A minibinder for a DUF1735 domain-containing protein

The target was a DUF1735 domain-containing protein from Bacteroidota. Its binding site consisted of an exposed β-strand edge and a neighbouring, largely hydrophobic surface.

Target sequence: MKIAPPTKRIFKLLLFSILFISCSSDLDFDQVKDLKLEPVIVANLAYFDVAANKFVDNGMEQQIPFDVQNFNVFKDQYFRDNLAKAEFNFELENTINRAFTLNVLFLNDNDQILQSIRLAIPAYSGTSNVIKYPTEVFENQRLDLLKQSTKIGFVVIMAAGPPLNENSVGSLKLRSSATAYMVIQ

Starting binder, 69 residues: QSLEEQKEKIREMMEKLKQFILENNITSAKFTFVIDNDDEDDLEEIEELIKLFLKLAKELIEEYEKYKQ

All structures and effects on binding described here were computed, not measured.

Initially, binder residues 27 to 35 ran alongside the target strand, making backbone hydrogen bonds with its K36, E38, V40 and V42. The binder's second helix covered the adjoining surface, including target V73, Y78 and F79. Each trial mutated the incumbent, the best design up to that point.

Trial 1, Q to D at position 1, left predicted affinity about the same. Neither residue at the binder's N-terminus made steady contact with the target, and the mutation was dropped.

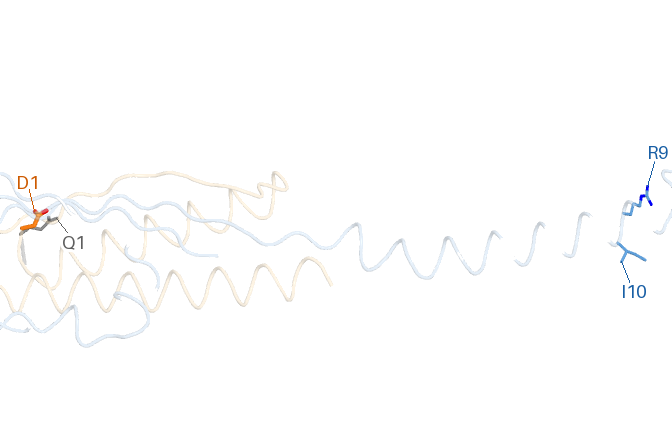
Q to D at position 1 with target R9 and I10, showing the old side chain in gray, the new in orange and target residues in blue. Here and below, any dashes link polar atoms that lie close in one sampled model; the text follows the consensus of the predictions, so the two can differ.

In trial 2, I to L at position 46 ranked level with the incumbent. In the second helix, leucine kept the contact with target A43 and added F71, but the pose shifted and packing against target L37 and I41 was lost. Gains and losses may have cancelled, and isoleucine stayed.

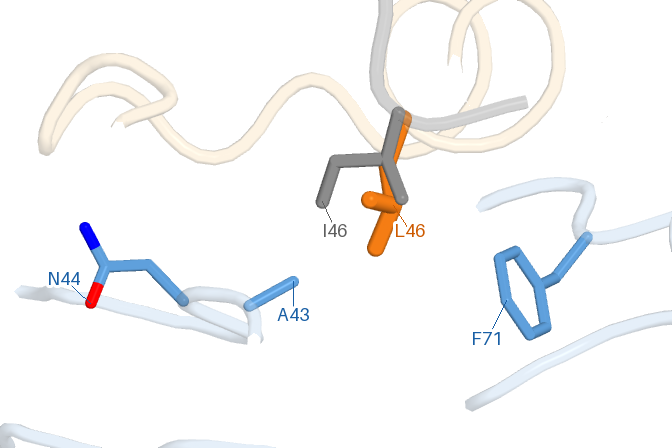
I to L at position 46, beside target A43, N44 and F71.

Trial 3, F to I at position 33, was predicted to stabilize the complex and gave a new incumbent. This strand residue kept its backbone bonds to target V40 and V42, though it lost packing on I41 in this model. As the pose shifted, binder L43 gained a backbone bond to target Q69, while binder N37 released target N44. Isoleucine's preference for β-strands may have helped, but the contacts offered no clear explanation.

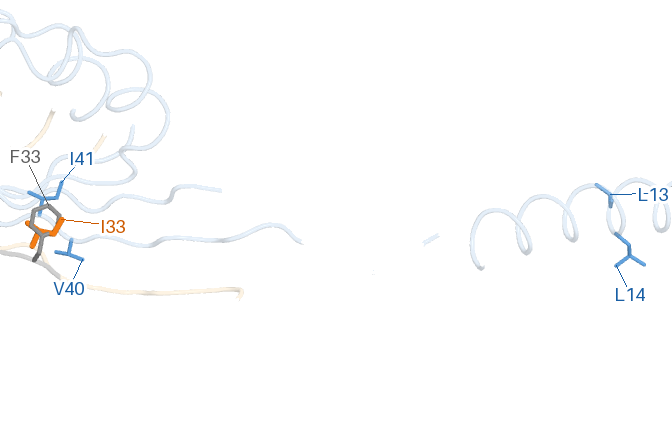
F to I at position 33, with target L13, L14, V40 and I41.

Trial 4 combined T to D at position 27 with A to S at position 29, and computed binding went down sharply. The original residues had made backbone bonds to target K36 and E38 at the start of the strand pairing. The discarded variant could not be placed reliably, so neither the mechanism nor the responsible mutation could be identified.

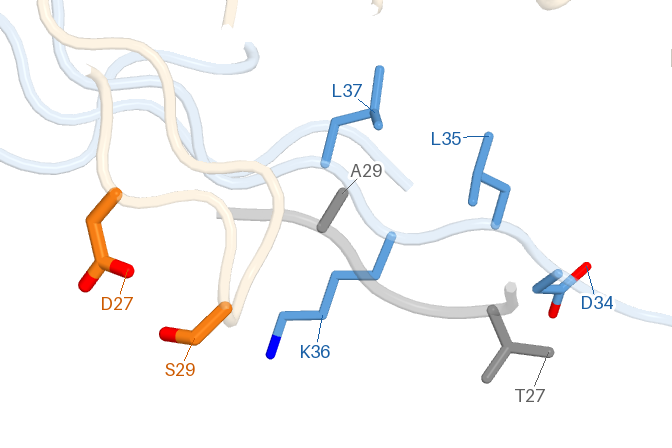
T to D at position 27 and A to S at position 29, overlaid on the earlier pose near target D34 to L37.

With I to A at position 21 and L to M at position 43, trial 5 ranked worse. Alanine in the first helix no longer reached target L35. Methionine in the loop retained packing on target L45, Q69, F71 and I152 but lacked the backbone bond to Q69. The pose also shifted, and a strand bond to target E38 disappeared. Either mutation could have been responsible, and neither was kept.

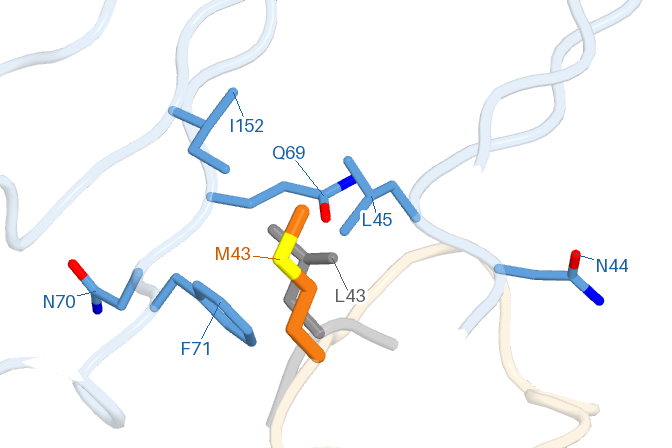
L to M at position 43, among target L45, Q69, F71 and I152.

Trial 6 paired S to N at position 28 with F to Y at position 53, and predicted affinity fell steeply. Where serine had only grazed the target, asparagine packed against its K36 and hydrogen-bonded to its E38. Tyrosine, however, lost phenylalanine's contacts with target P39 and I41. A hydroxyl may be unwelcome on that nonpolar patch, although the rejected pair was never separated.

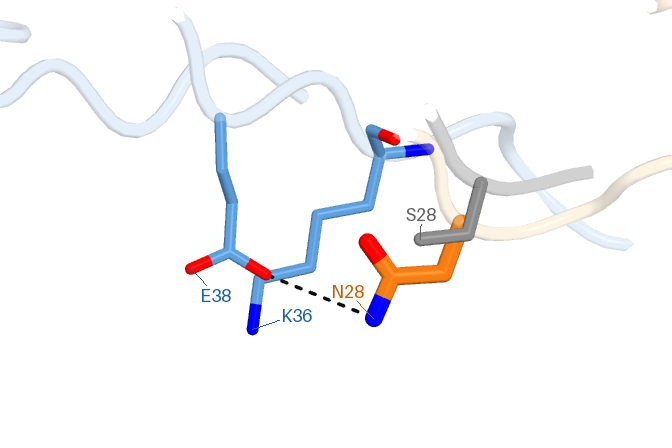
S to N at position 28, next to target K36 and E38.

Trial 7, I to Y at position 46, was expected to reduce affinity greatly. The incumbent's isoleucine touched target A43 and F71, whereas tyrosine touched only A43. Since leucine had been tolerated, this spot probably suited a medium aliphatic side chain better than a large ring with a polar tip.

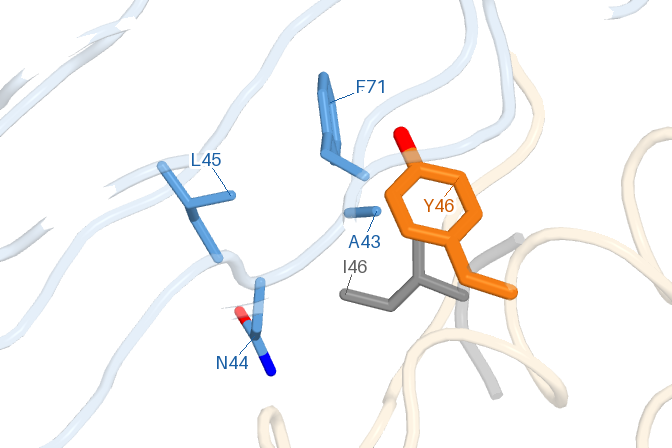
I to Y at position 46, with target A43, N44, L45 and F71.

After K to N at position 58 in trial 8, computed binding went down. Lysine had reached from the second helix to lie against target Y78, which asparagine scarcely brushed. Lysine's long hydrocarbon stem probably provided useful packing, and it was retained.

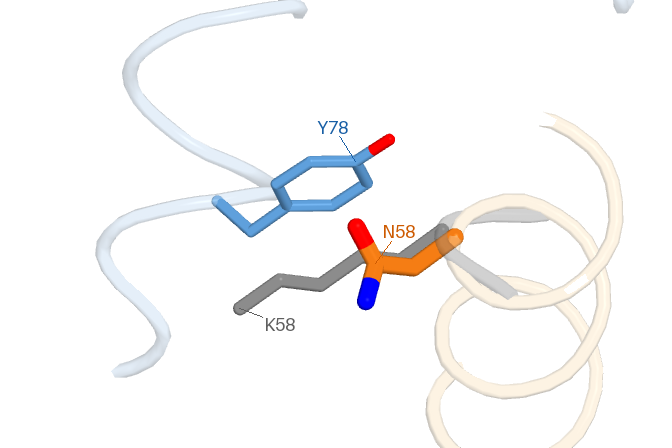
K to N at position 58, opposite target Y78.

Trial 9, I to W at position 50, was predicted to destabilize the complex severely. Tryptophan kept the helix's contacts with target V73 and F79 and added I41, A43 and A180, but the pose moved. The bulky indole may have pushed the binder out of a better fit, despite touching more residues.

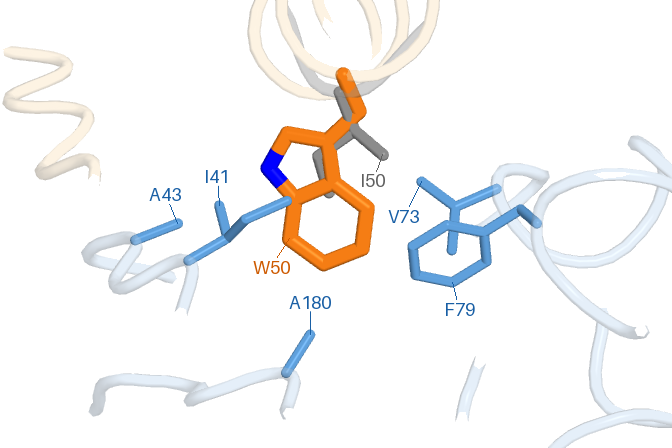
I to W at position 50, among target I41, A43, V73, F79 and A180.

In trial 10, L to Y at position 43 raised predicted affinity and was carried forward. Like leucine, tyrosine packed on target L45, Q69, F71 and I152, though without the backbone bond to Q69. Elsewhere, binder I50 gained target I41 and binder F53 gained target I184. The ring may have covered its patch more fully while letting the helix settle.

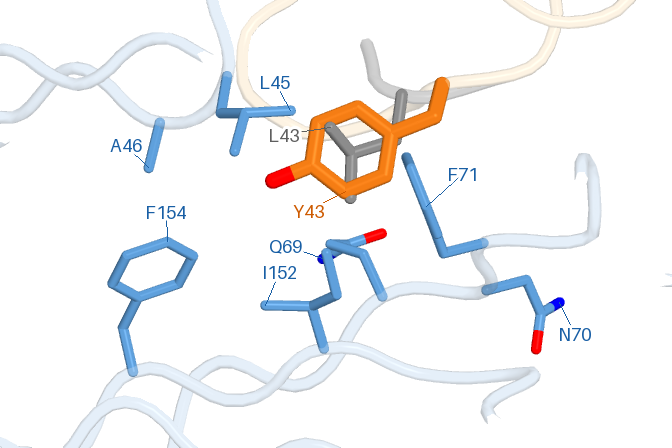
L to Y at position 43, with target L45, Q69, F71, I152 and F154.

Trial 11, L to M at position 54, made no appreciable difference to computed binding. Methionine preserved the helix's packing on target Y78, F79 and M182 and reached I184, but binder I50 and I61 each gave up a contact. It looked like an even trade, and leucine remained.

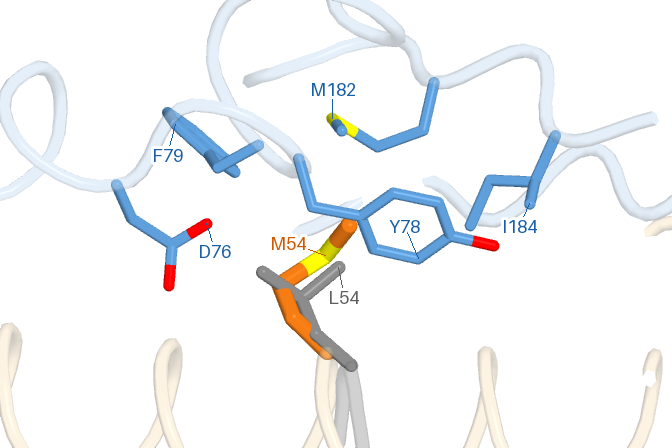
L to M at position 54, near target Y78, F79, M182 and I184.

Trial 12, F to N at position 31, ranked worse. Phenylalanine in the binder's strand had packed on target L37 and P39 while its backbone bonded to target E38 and V40. The small, polar asparagine held only P39 and V40, so both packing and strand pairing suffered.

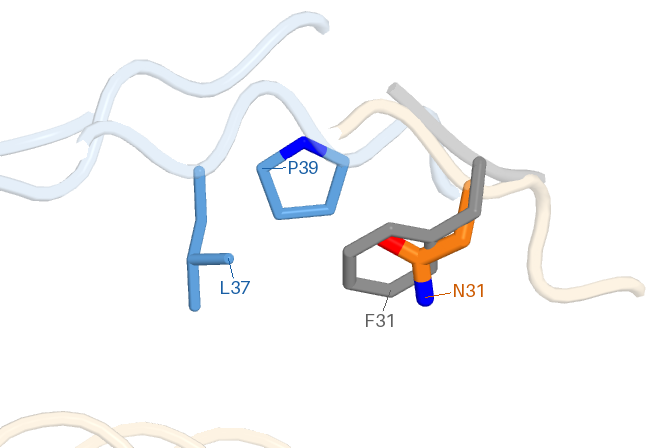
F to N at position 31, beside target L37 and P39.

Trial 13 tried F to L at position 31, and predicted affinity fell a long way. Leucine lost the same contacts with target L37 and E38, suggesting that hydrophobicity could not replace the ring's size and shape. The contacts did not explain why it fared worse than asparagine.

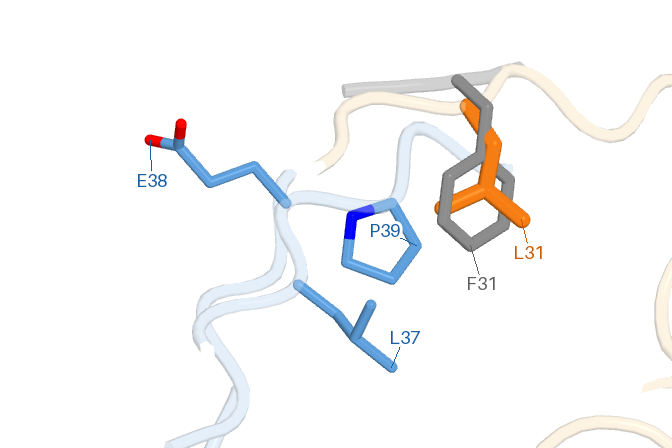
F to L at position 31, beside target L37, E38 and P39.

In trial 14, I to Q at position 33 together with Y to F at position 43 ranked far worse. In the incumbent, I33 paired with the target strand and now touched its I41, while Y43 covered the patch around target F71. The variant had no dependable binding geometry. A polar glutamine beside target I41 was a plausible cause, but the loss of tyrosine's hydroxyl could not be excluded.

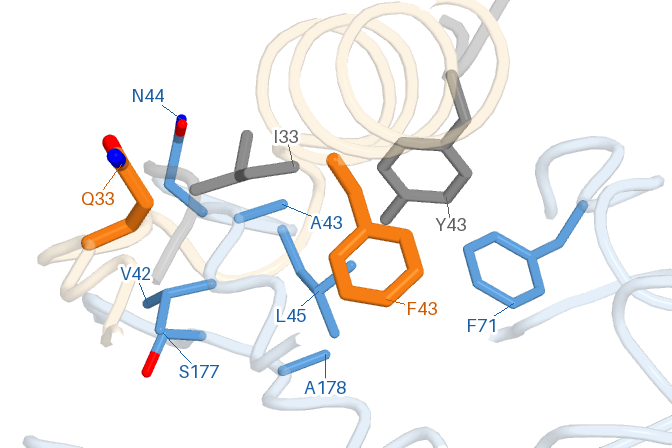
Y to F at position 43 and I to Q at position 33, overlaid on the earlier pose with target V42 to L45 and F71.

Trial 15, D to P at position 39 with I to K at position 61, was expected to enhance affinity, and both mutations were kept. The loop aspartate had made no steady contact, whereas proline packed on target N44 and Y47, and binder N37 regained its hold on target N44. In the helix, isoleucine had touched target L37 and I184. Lysine packed on target L35, I184 and Q185 and hydrogen-bonded to the backbones of L35 and Q185. A stiffer loop, the new bonds or both could have accounted for the gain.

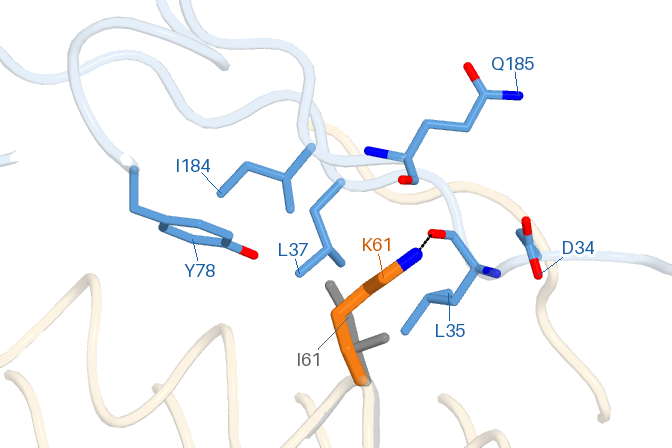
I to K at position 61, with target L35, L37, I184 and Q185.

With L to Y at position 60 in trial 16, predicted affinity held steady. Leucine in the helix had touched target L35 and L37, and tyrosine kept only L35. Binder K61 picked up target L37, perhaps compensating, and the incumbent stood.

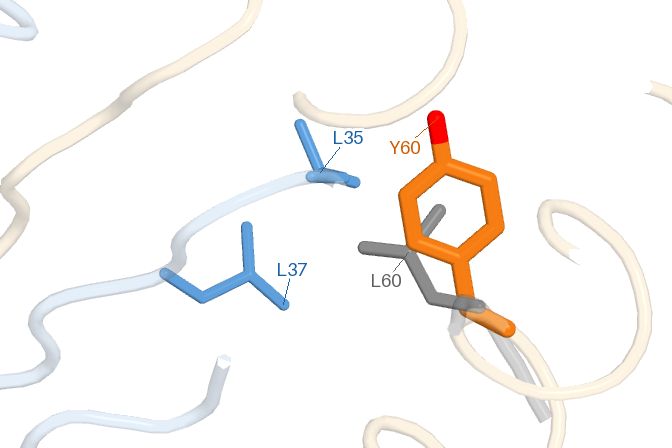
L to Y at position 60 near target L35 and L37, with the old binder overlaid on the new pose.

Trial 17, K to Q at position 68, ranked about the same and was not adopted. At the end of the helix, both residues merely skimmed target K33, so little seemed to depend on the charge.

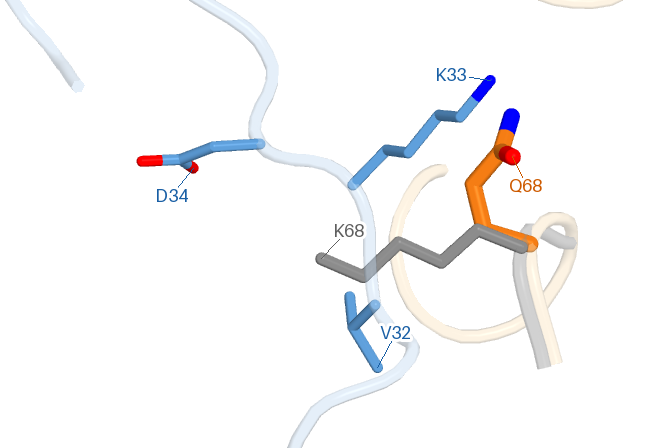
K to Q at position 68, near target V32, K33 and D34.

Trial 18, F to R at position 53, was predicted to destabilize the complex strongly. Phenylalanine had rested on target P39, I41 and I184, and the variant had no convincing placement. Burying a charge there would probably be costly, in keeping with the contacts that tyrosine lost earlier.

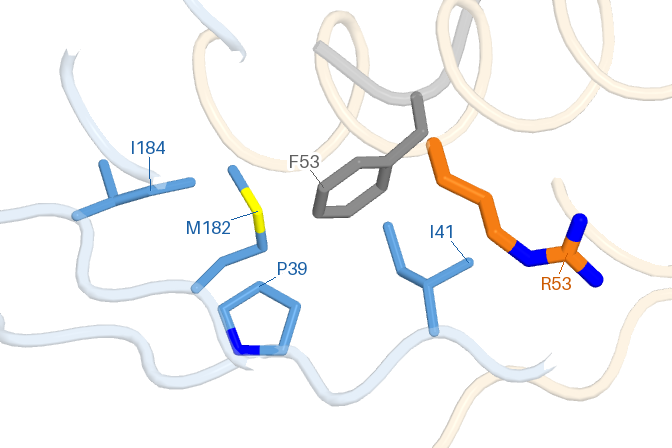
F to R at position 53, with target P39, I41, M182 and I184.

The best design was the one from trial 15, which ranked far better than the start. It carried F to I at position 33, D to P at position 39, L to Y at position 43 and I to K at position 61.

Final binder: QSLEEQKEKIREMMEKLKQFILENNITSAKFTIVIDNDPEDDYEEIEELIKLFLKLAKELKEEYEKYKQ

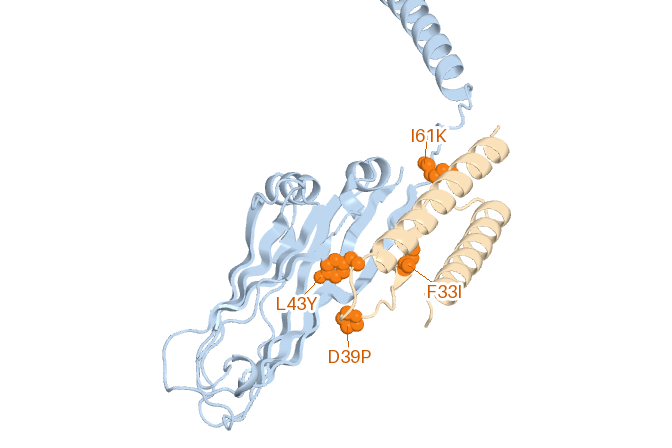
The final complex, with the target pale blue, the binder pale orange and the mutated side chains as orange spheres.

Overall, the predictions favored a binder that paired its backbone with target K36 to V42, with phenylalanine at binder position 31 and isoleucine at 33. In the following loop they favored tyrosine at 43. Along the second helix they preferred medium aliphatic residues at 46 and 50, phenylalanine at 53, leucine or methionine at 54, and a long side chain such as lysine at 58. Proline at 39 and lysine at 61 were supported as a pair, while the mutations at 1, 60 and 68 mattered little.

The predictions argued against smaller residues at 31 or 58, bulky aromatics at 46 or 50, and a charge at 53. Less certainly, because the evidence came from paired mutations, they also disfavored polar groups at 33 or 53 and changes where the strand pairing began, at 27 and 29.